The target was the anti-sigma factor antagonist from an Armatimonadota bacterium.

Target sequence: MTVKLRDATGVAVIEPEGRLDARTAGALRRRLKDLIEGGRHQIVADLRRVEFVDSVGLAALVSGLKLARTHAGDLRLAALQDPVRMIFEITRLYRTFDIHEDPADAVEAFARSMAPRPHAAGVQSVARA

Starting binder sequence: SLERELERLRRKLERALETSDDPEEYAEILAQFLLVFFARLSSSSGGSSEYVERKFRQDRETIREVVRNRERRRSQ

Predicted starting complex, target first:
């Protein structure tokens, strides 16, 4: 899987395409890990060209989300095609991710949320250090 | 039953989302959940993907009734 990266006002936008499945999930996880550990904690995955997602692909997205939140960031999704959106509804992952119709909206949402976000007392799970 | 198994797997999935740091474990639970979910839809007979999507959107907590999935009917 090829993962294009572009920068939009300090937000990393990745553009995976085709299938997000067992053959491609590893590359996506490594790309997200590299971005986050390299300092890019605000990430939008533009899924406009993703036609298929299976359980391994979903888990890779969830893993990236948790890692980003550990670094006080987020992984937001945009432009889900109908079959992919249905999977997010069935699994209720639409409640876990911030999902936008247009990647520009997801980028804008990061700008609005630049204010500090308090976390619960005591660092827990993967929220942040 | 498939309904009871689906409910069990949904609770397991929600717990794993909160507590698991193993992506492969999470993927395995997701796979089981989706398999049972679509098996139940196939047993409802006759439905199409578009029909399933519409019904799911109308009743997100309860989709067992009248839901059909033609592609899943190929089974296997």
């Amino acid at each position: 899987m090829t993962v294009k990266l572009r920068d939009a006002t300090g937000v990393a936008v990745i553009e995976p395409e085709g299938r997000l499945d067992a053959r491609t999930a590893g590359a996506l996880r490594r790309r997200l890990k590299d971005l986050i550990e390299g300092g890019r904690h605000q990430i939008v995955a533009d899924l406009r060209r993703v036609e298929f997602v299976d359980s391994v692909g979903l888990a890779a997205l969830v893993s990236g989300l948790k890692l980003a939140r550990t670094h006080a960031g987020d992984l937001r999704l945009a432009a889900l095609q109908d079959p992919v959106r249905m999977i997010f509804e069935i699994t209720r992952l639409y409640r876990t991710f911030d999902i936008h119709e247009d990647p520009a909206d997801a980028v804008e949402a990061f700008a609005r949320s630049m204010a500090p976000r308090p976390h619960a007392a005591g660092v827990q799970s993967v929220a942040r250090a | 039953s498939l309904e009871r198994e689906l409910e069990r797997l949904r609770r397991k999935l929600e717990r794993a989302l909160e507590t698991s740091d193993d992506p492969e474990e999470y993927a395995e639970i997701l796979a089981q959940f989706l398999l049972v979910f679509f098996a139940r839809l196939s047993s409802s007979s006759g439905g199409s993907s578009e029909y399933v999507e519409r019904k799911f959107r109308q009743d997100r907590e309860t989709i067992r009734e009248v839901v059909r999935n033609r592609e899943r009917r190929r089974s296997q």

All structures and outcomes reported here were computed, and none was confirmed by experiment.

## Design 1: position 17

For binding to the target, isoleucine in place of Leu17, in the binder's first helix, was predicted to be beneficial. The residue kept its backbone hydrogen bond to target Lys66 but packed against target Val62 and Lys66 instead of Thr96, suggesting that the branched side chain fitted this surface better. Binder Asp21 gained a salt bridge to Lys66, and binder Glu7 replaced Glu14 as the partner of target Arg92. This design became the running best.

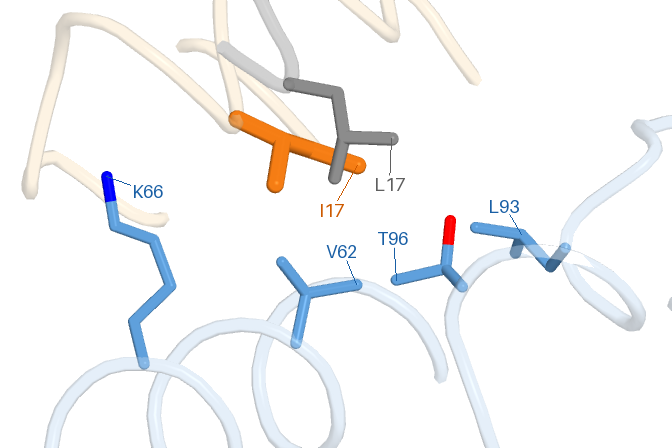
Isoleucine in place of Leu17 near Val62, Lys66 and Thr96, with the old side chain gray, the new one orange and target residues blue. Here and below, any dashes link polar atoms that lie close in one sampled model; the discussion ignores those that don't recur across predictions.

## Design 2: positions 10, 14, 20 and 55

The predicted affinity conferred by glutamine in place of both Arg10 and Glu14, histidine in place of Ser20 and leucine in place of Lys55 trailed far behind that of the running best. Gln10 lost arginine's hydrogen bond to the backbone of target Ile90, and His20, in the binder's loop, lost the backbone hydrogen bond to target Lys66. The binder shifted, and its Glu7 salt bridge broke. These losses may have outweighed the new packing of Leu55 against target Ile87.

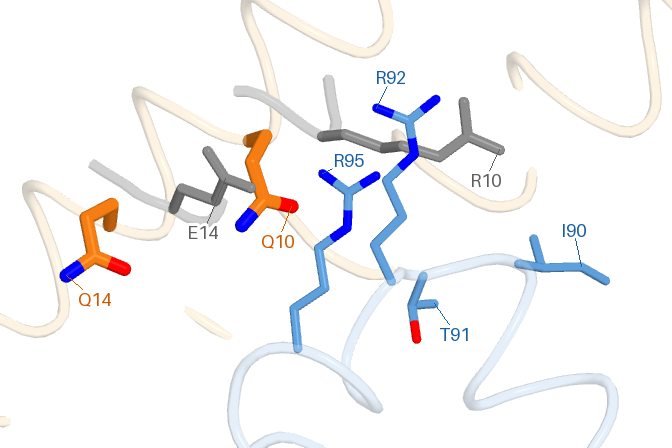
Glutamine in place of Arg10 and Glu14, near target Ile90, Thr91 and Arg92.

## Design 3: positions 7 and 10

Glutamine in place of Glu7, with phenylalanine in place of Arg10, greatly destabilized the modelled complex. Phe10 lay against target Arg92 and Arg95 but could not reproduce the hydrogen bond to target Ile90, while neutral Gln7 gave up the salt bridge to Arg92. Either loss could have contributed.

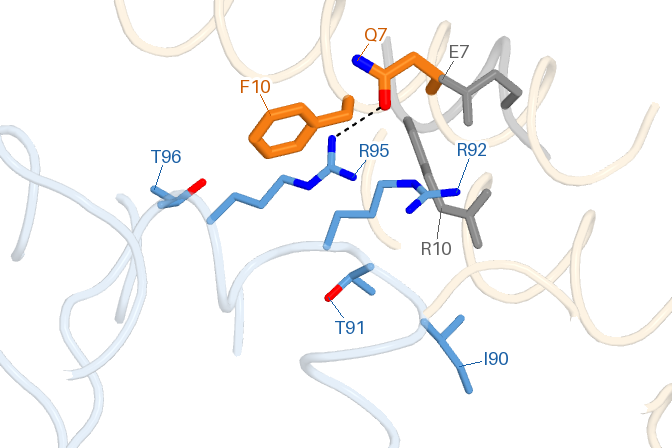
Glutamine in place of Glu7 and phenylalanine in place of Arg10, near target Arg92 and Arg95.

## Design 4: position 30

Phenylalanine in place of Leu30, in the second helix, was expected to weaken the complex. The ring retained leucine's contacts with target Ser55, Leu58 and Thr91 and also reached Ala59, Val62 and Leu93. However, binder Leu13, Leu34 and Phe38 each lost hydrophobic packing, so the extra bulk probably held neighbouring side chains away from the target.

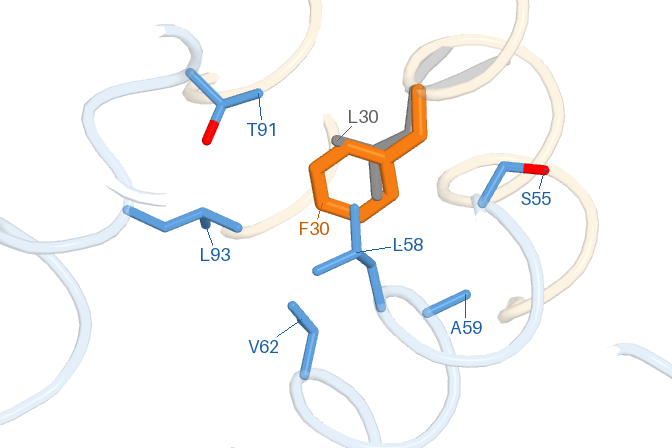
Phenylalanine in place of Leu30, among target Ser55, Leu58, Val62 and Thr91.

## Design 5: positions 10, 54, 55 and 58

Introduced together, leucine in place of Arg10, aspartate in place of Arg54, histidine in place of Lys55 and serine in place of Gln58 were a predicted improvement for binding. Leu10 packed against target Thr91 and Arg92, removing a positive charge from beside that arginine.

In the third helix, binder Asp54 formed a salt bridge with target Arg19, which Lys55 had previously confronted with a like charge. Binder His55 reached target Ile87, and Ser58 hydrogen-bonded to target Asp54. All three of these residues lay against target Phe52, as did binder Tyr51, while binder Thr62 gained a hydrogen bond to target Ser55. Better charge matching and a more closely seated helix plausibly explained the gain, although no edit was tested alone. All four were carried forward.

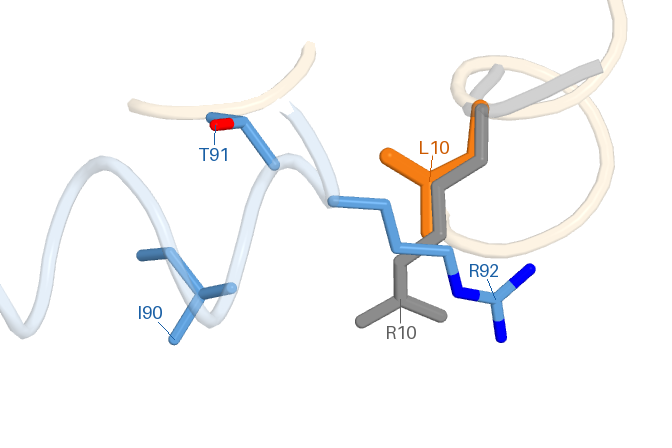
Leucine in place of Arg10, near target Ile90, Thr91 and Arg92.

## Design 6: position 37

For binding to the target, tyrosine in place of Phe37 was computed to be about neutral. Both rings packed against target Ile90, and the added hydroxyl found no partner on the target. The edit was not retained.

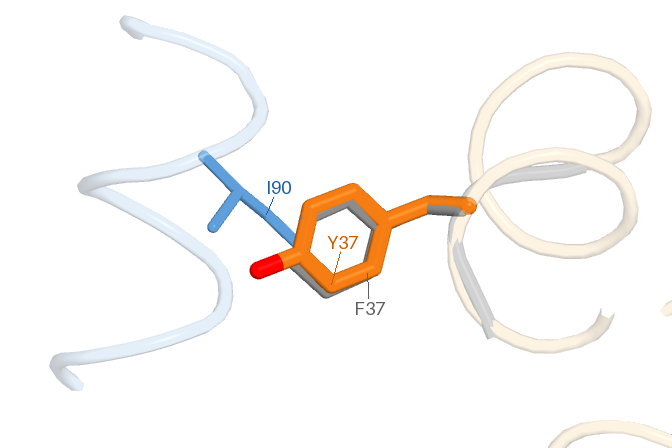
Tyrosine in place of Phe37, beside target Ile90.

## Design 7: position 33

The predicted affinity conferred by leucine in place of Phe33 roughly equalled that of the running best. The smaller side chain kept contact with target Thr91 but no longer reached Ile90. Adjustments elsewhere, including binder Leu30 meeting target Ala59, may have compensated. The running best was unchanged.

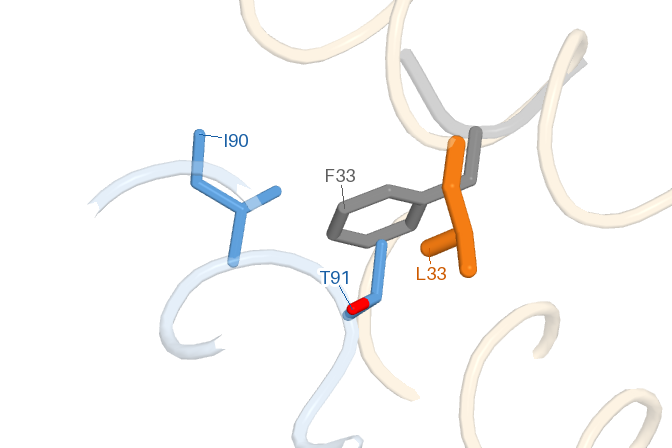
Leucine in place of Phe33, near target Ile90 and Thr91.

## Design 8: positions 20, 21, 34 and 62

Aspartate in place of Ser20, glutamine in place of Asp21, tryptophan in place of Leu34 and isoleucine in place of Thr62 strongly destabilized the predicted complex. The loop edits removed a backbone hydrogen bond and a salt bridge to target Lys66, although other backbone groups engaged it instead. Ile62 lacked the hydroxyl to bond with target Ser55. Trp34 spread across target Ile87, Ile90 and Thr91, but binder Phe38 lost its packing, possibly through crowding.

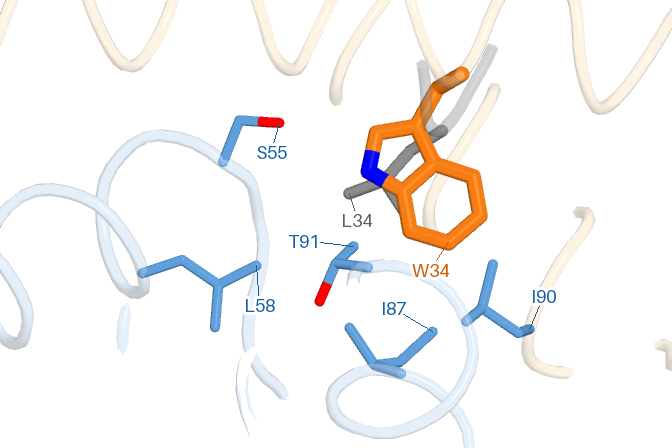
Tryptophan in place of Leu34, near target Ile87, Ile90 and Thr91.

## Design 9: positions 17, 20, 26 and 54

Histidine in place of Ile17, tryptophan in place of both Ser20 and Tyr26, and valine in place of Asp54 were expected to weaken the complex considerably. Positions 17, 20 and 26 each lost a hydrogen bond to target Lys66, and His17 moved off target Val62. Val54 still touched target Phe52 but could not pair with Arg19. The remaining packing apparently did not make up for these polar interactions.

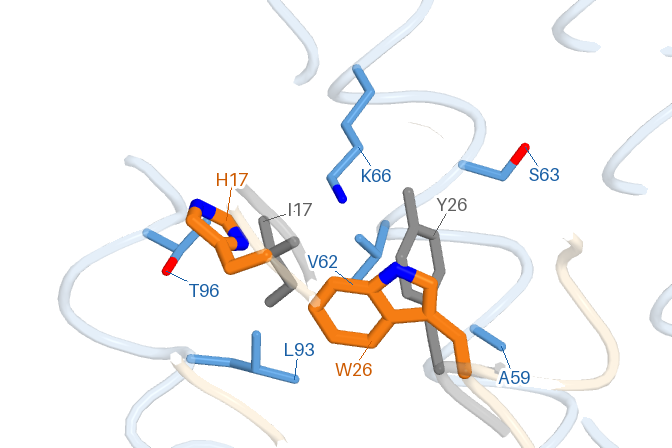
Histidine in place of Ile17 and tryptophan in place of Tyr26, near target Val62 and Lys66.

## Design 10: positions 20, 37, 58 and 59

In this binder, tyrosine in place of Ser20, methionine in place of Phe37, arginine in place of Ser58 and asparagine in place of Asp59 were a major predicted setback. No reliable binding arrangement emerged, so the new contacts could not be assessed. Arginine may have been too large where serine had nestled against target Phe52 and Asp54, but this remained conjecture.

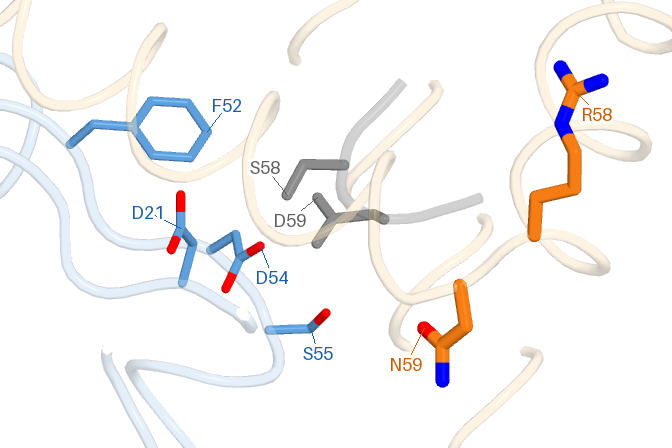
Arginine in place of Ser58 and asparagine in place of Asp59, overlaid on the earlier pose near target Phe52, Asp54 and Ser55.

## Design 11: positions 27 and 37

For binding to the target, glutamine in place of Ala27 with tyrosine in place of Phe37 was predicted to be detrimental. In the second helix, Gln27 added target Ala59 to alanine's contact with Val56, while Tyr37 stayed on target Ile90. Since tyrosine alone had been about neutral, glutamine was the likelier cause.

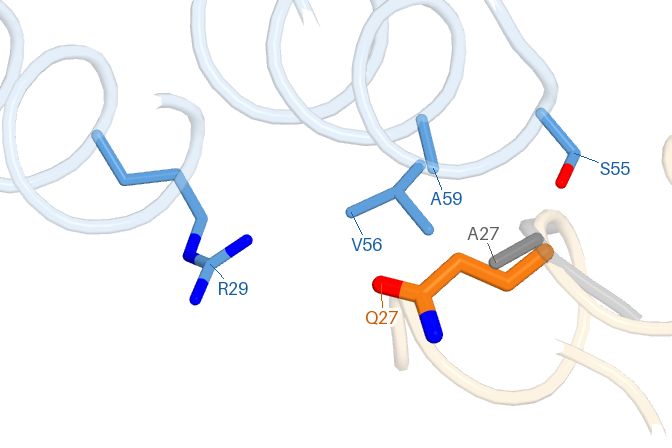
Glutamine in place of Ala27, near target Val56 and Ala59.

## Design 12: positions 26 and 51

The modelled affinity conferred by histidine in place of Tyr26 and arginine in place of Tyr51 fell below that of the running best. His26 only grazed target Ala59, Val62 and Lys66, where tyrosine had supplied packing and a hydrogen bond. Arg51 abandoned target Phe52 and Pro83, and binder Asp54 lost its salt bridge to target Arg19. Both tyrosines may therefore have helped seat their helices.

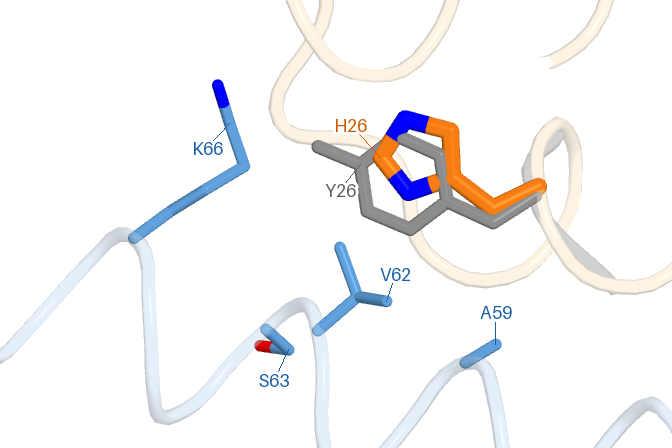
Histidine in place of Tyr26, near target Ala59, Val62 and Lys66.

## Design 13: positions 26, 31, 51 and 54

Lysine in place of Tyr26, glutamate in place of Ala31, phenylalanine in place of Tyr51 and asparagine in place of Asp54 severely destabilized the computed complex. The binder could not be placed with confidence, leaving no contacts to explain the result. Chemically, Lys26 would bring a like charge toward target Lys66, and Asn54 could not form a salt bridge with target Arg19.

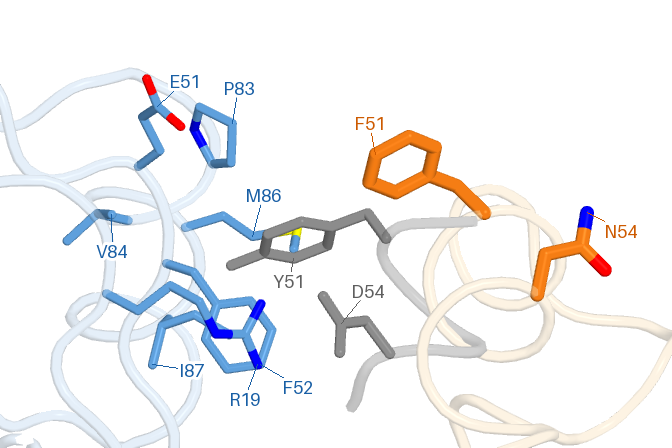
Phenylalanine in place of Tyr51 and asparagine in place of Asp54, superposed on the earlier pose near target Arg19, Phe52 and Pro83.

## Design 14: positions 55 and 58

Tyrosine in place of His55 and tryptophan in place of Ser58 were expected to loosen the complex. Tyr55 kept target Phe52 but lost Asp54 and Ile87, and Trp58 made no lasting contact. Binder Thr62 also lost its hydrogen bond to target Ser55, suggesting that the third helix could not sit as closely with this bulkier pair.

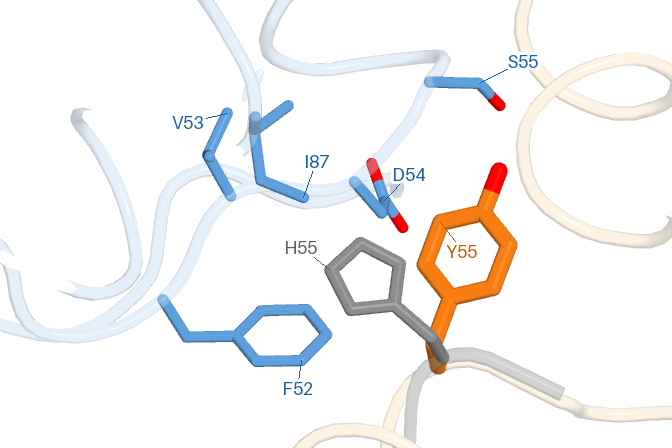
Tyrosine in place of His55, near target Phe52, Asp54 and Ile87.

## Design 15: position 27

Introduced alone, glutamine in place of Ala27 was a predicted setback for binding. It again touched target Val56 and Ala59, and no contact was lost that would explain the decline. One possibility was the cost of placing a polar amide against nonpolar side chains without a hydrogen-bonding partner.

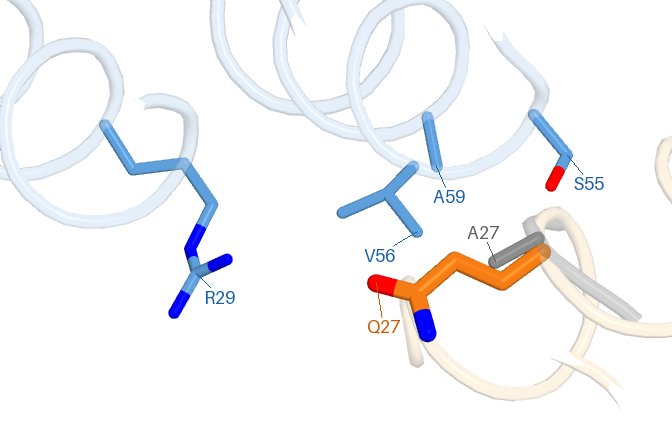
Glutamine in place of Ala27, beside target Ser55, Val56 and Ala59.

## Design 16: positions 41 and 59

For binding to the target, glutamate in place of Leu41 with asparagine in place of Asp59 was predicted to be beneficial. Neither residue at position 41, in the second helix, made steady contact. Asn59 preserved aspartate's hydrogen bonds to target Ser55 while removing a negative charge near target Asp54. Binder Tyr51 also gained a hydrogen bond to the backbone of target Pro83 and packing against Met86.

Relief of repulsion was the likeliest explanation, although asparagine was never tested alone and had not rescued design 10. Both edits entered the running best.

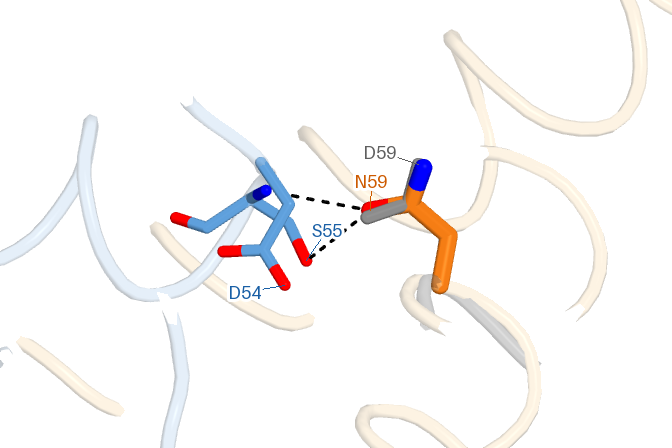
Asparagine in place of Asp59, beside target Asp54 and Ser55.

## Design 17: positions 27 and 43

The predicted affinity conferred by glutamine in place of Ala27 and arginine in place of Ser43 trailed that of the running best. Position 43 stayed clear of the target, while Gln27 again rested on target Val56 and Ala59. Binder Asp21 and Tyr26 lost their polar bonds to target Lys66. The result agreed with the earlier glutamine variants, and neither edit was kept.

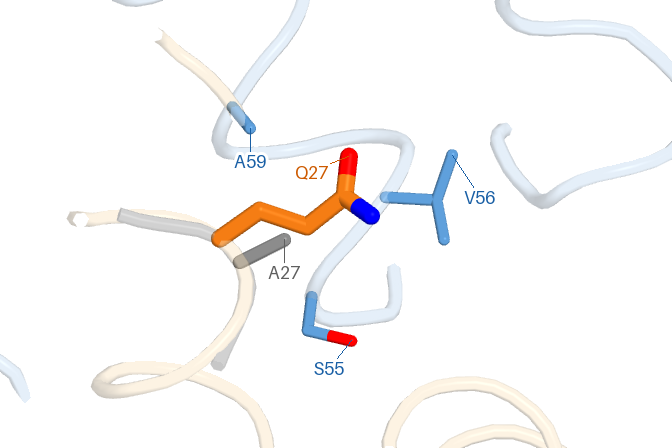
Glutamine in place of Ala27 near target Val56 and Ala59, with the old binder laid onto the new pose.

## The final design and the target's preferences

Design 16 was the best overall, with a confidently modelled interface and far better predicted binding than the starting binder. It carried Leu10, Ile17, Glu41, Asp54, His55, Ser58 and Asn59.

Final binder sequence: SLERELERLLRKLERAIETSDDPEEYAEILAQFLLVFFARESSSSGGSSEYVEDHFRSNRETIREVVRNRERRRSQ

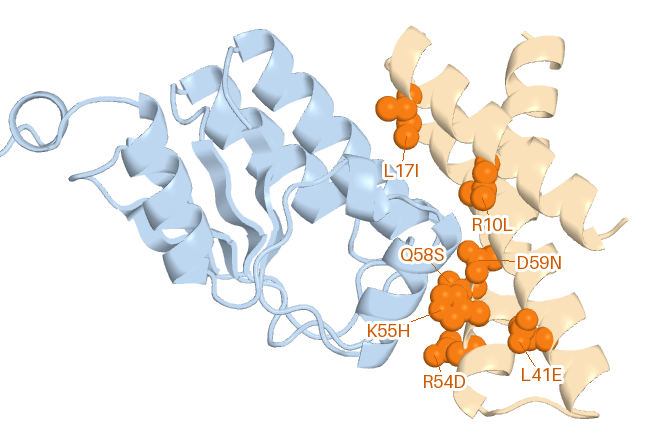
The final complex, with the target pale blue, the binder pale orange and side chains that differ from the start as orange spheres.

The predictions favored a hydrophobic centre, with binder Ile17 and Tyr26 on target Val62, Leu30 against target Leu58 and Thr91, and Phe33, Leu34, Phe37 and Phe38 across the target surface from Met86 to Thr91. Leucine was tolerated at position 33 and tyrosine at 37, but phenylalanine at 30 and glutamine at 27 were disfavored despite making more contact.

Around this centre, the predictions favored matched charges and hydrogen bonds, though this evidence came largely from combined edits. Acidic binder residues at 7, 21 and 54 paired with target Arg92, Lys66 and Arg19, respectively, and uncharged Leu10, His55 and Asn59 avoided like-charge neighbours. Binder Ser20 and Tyr26 helped hold target Lys66, Tyr51 lay on target Pro83, Ser58 bonded to target Asp54, and Asn59 and Thr62 bonded to target Ser55. The changes to avoid were those that disrupted this polar network or put bulky side chains at binder positions 20 and 58.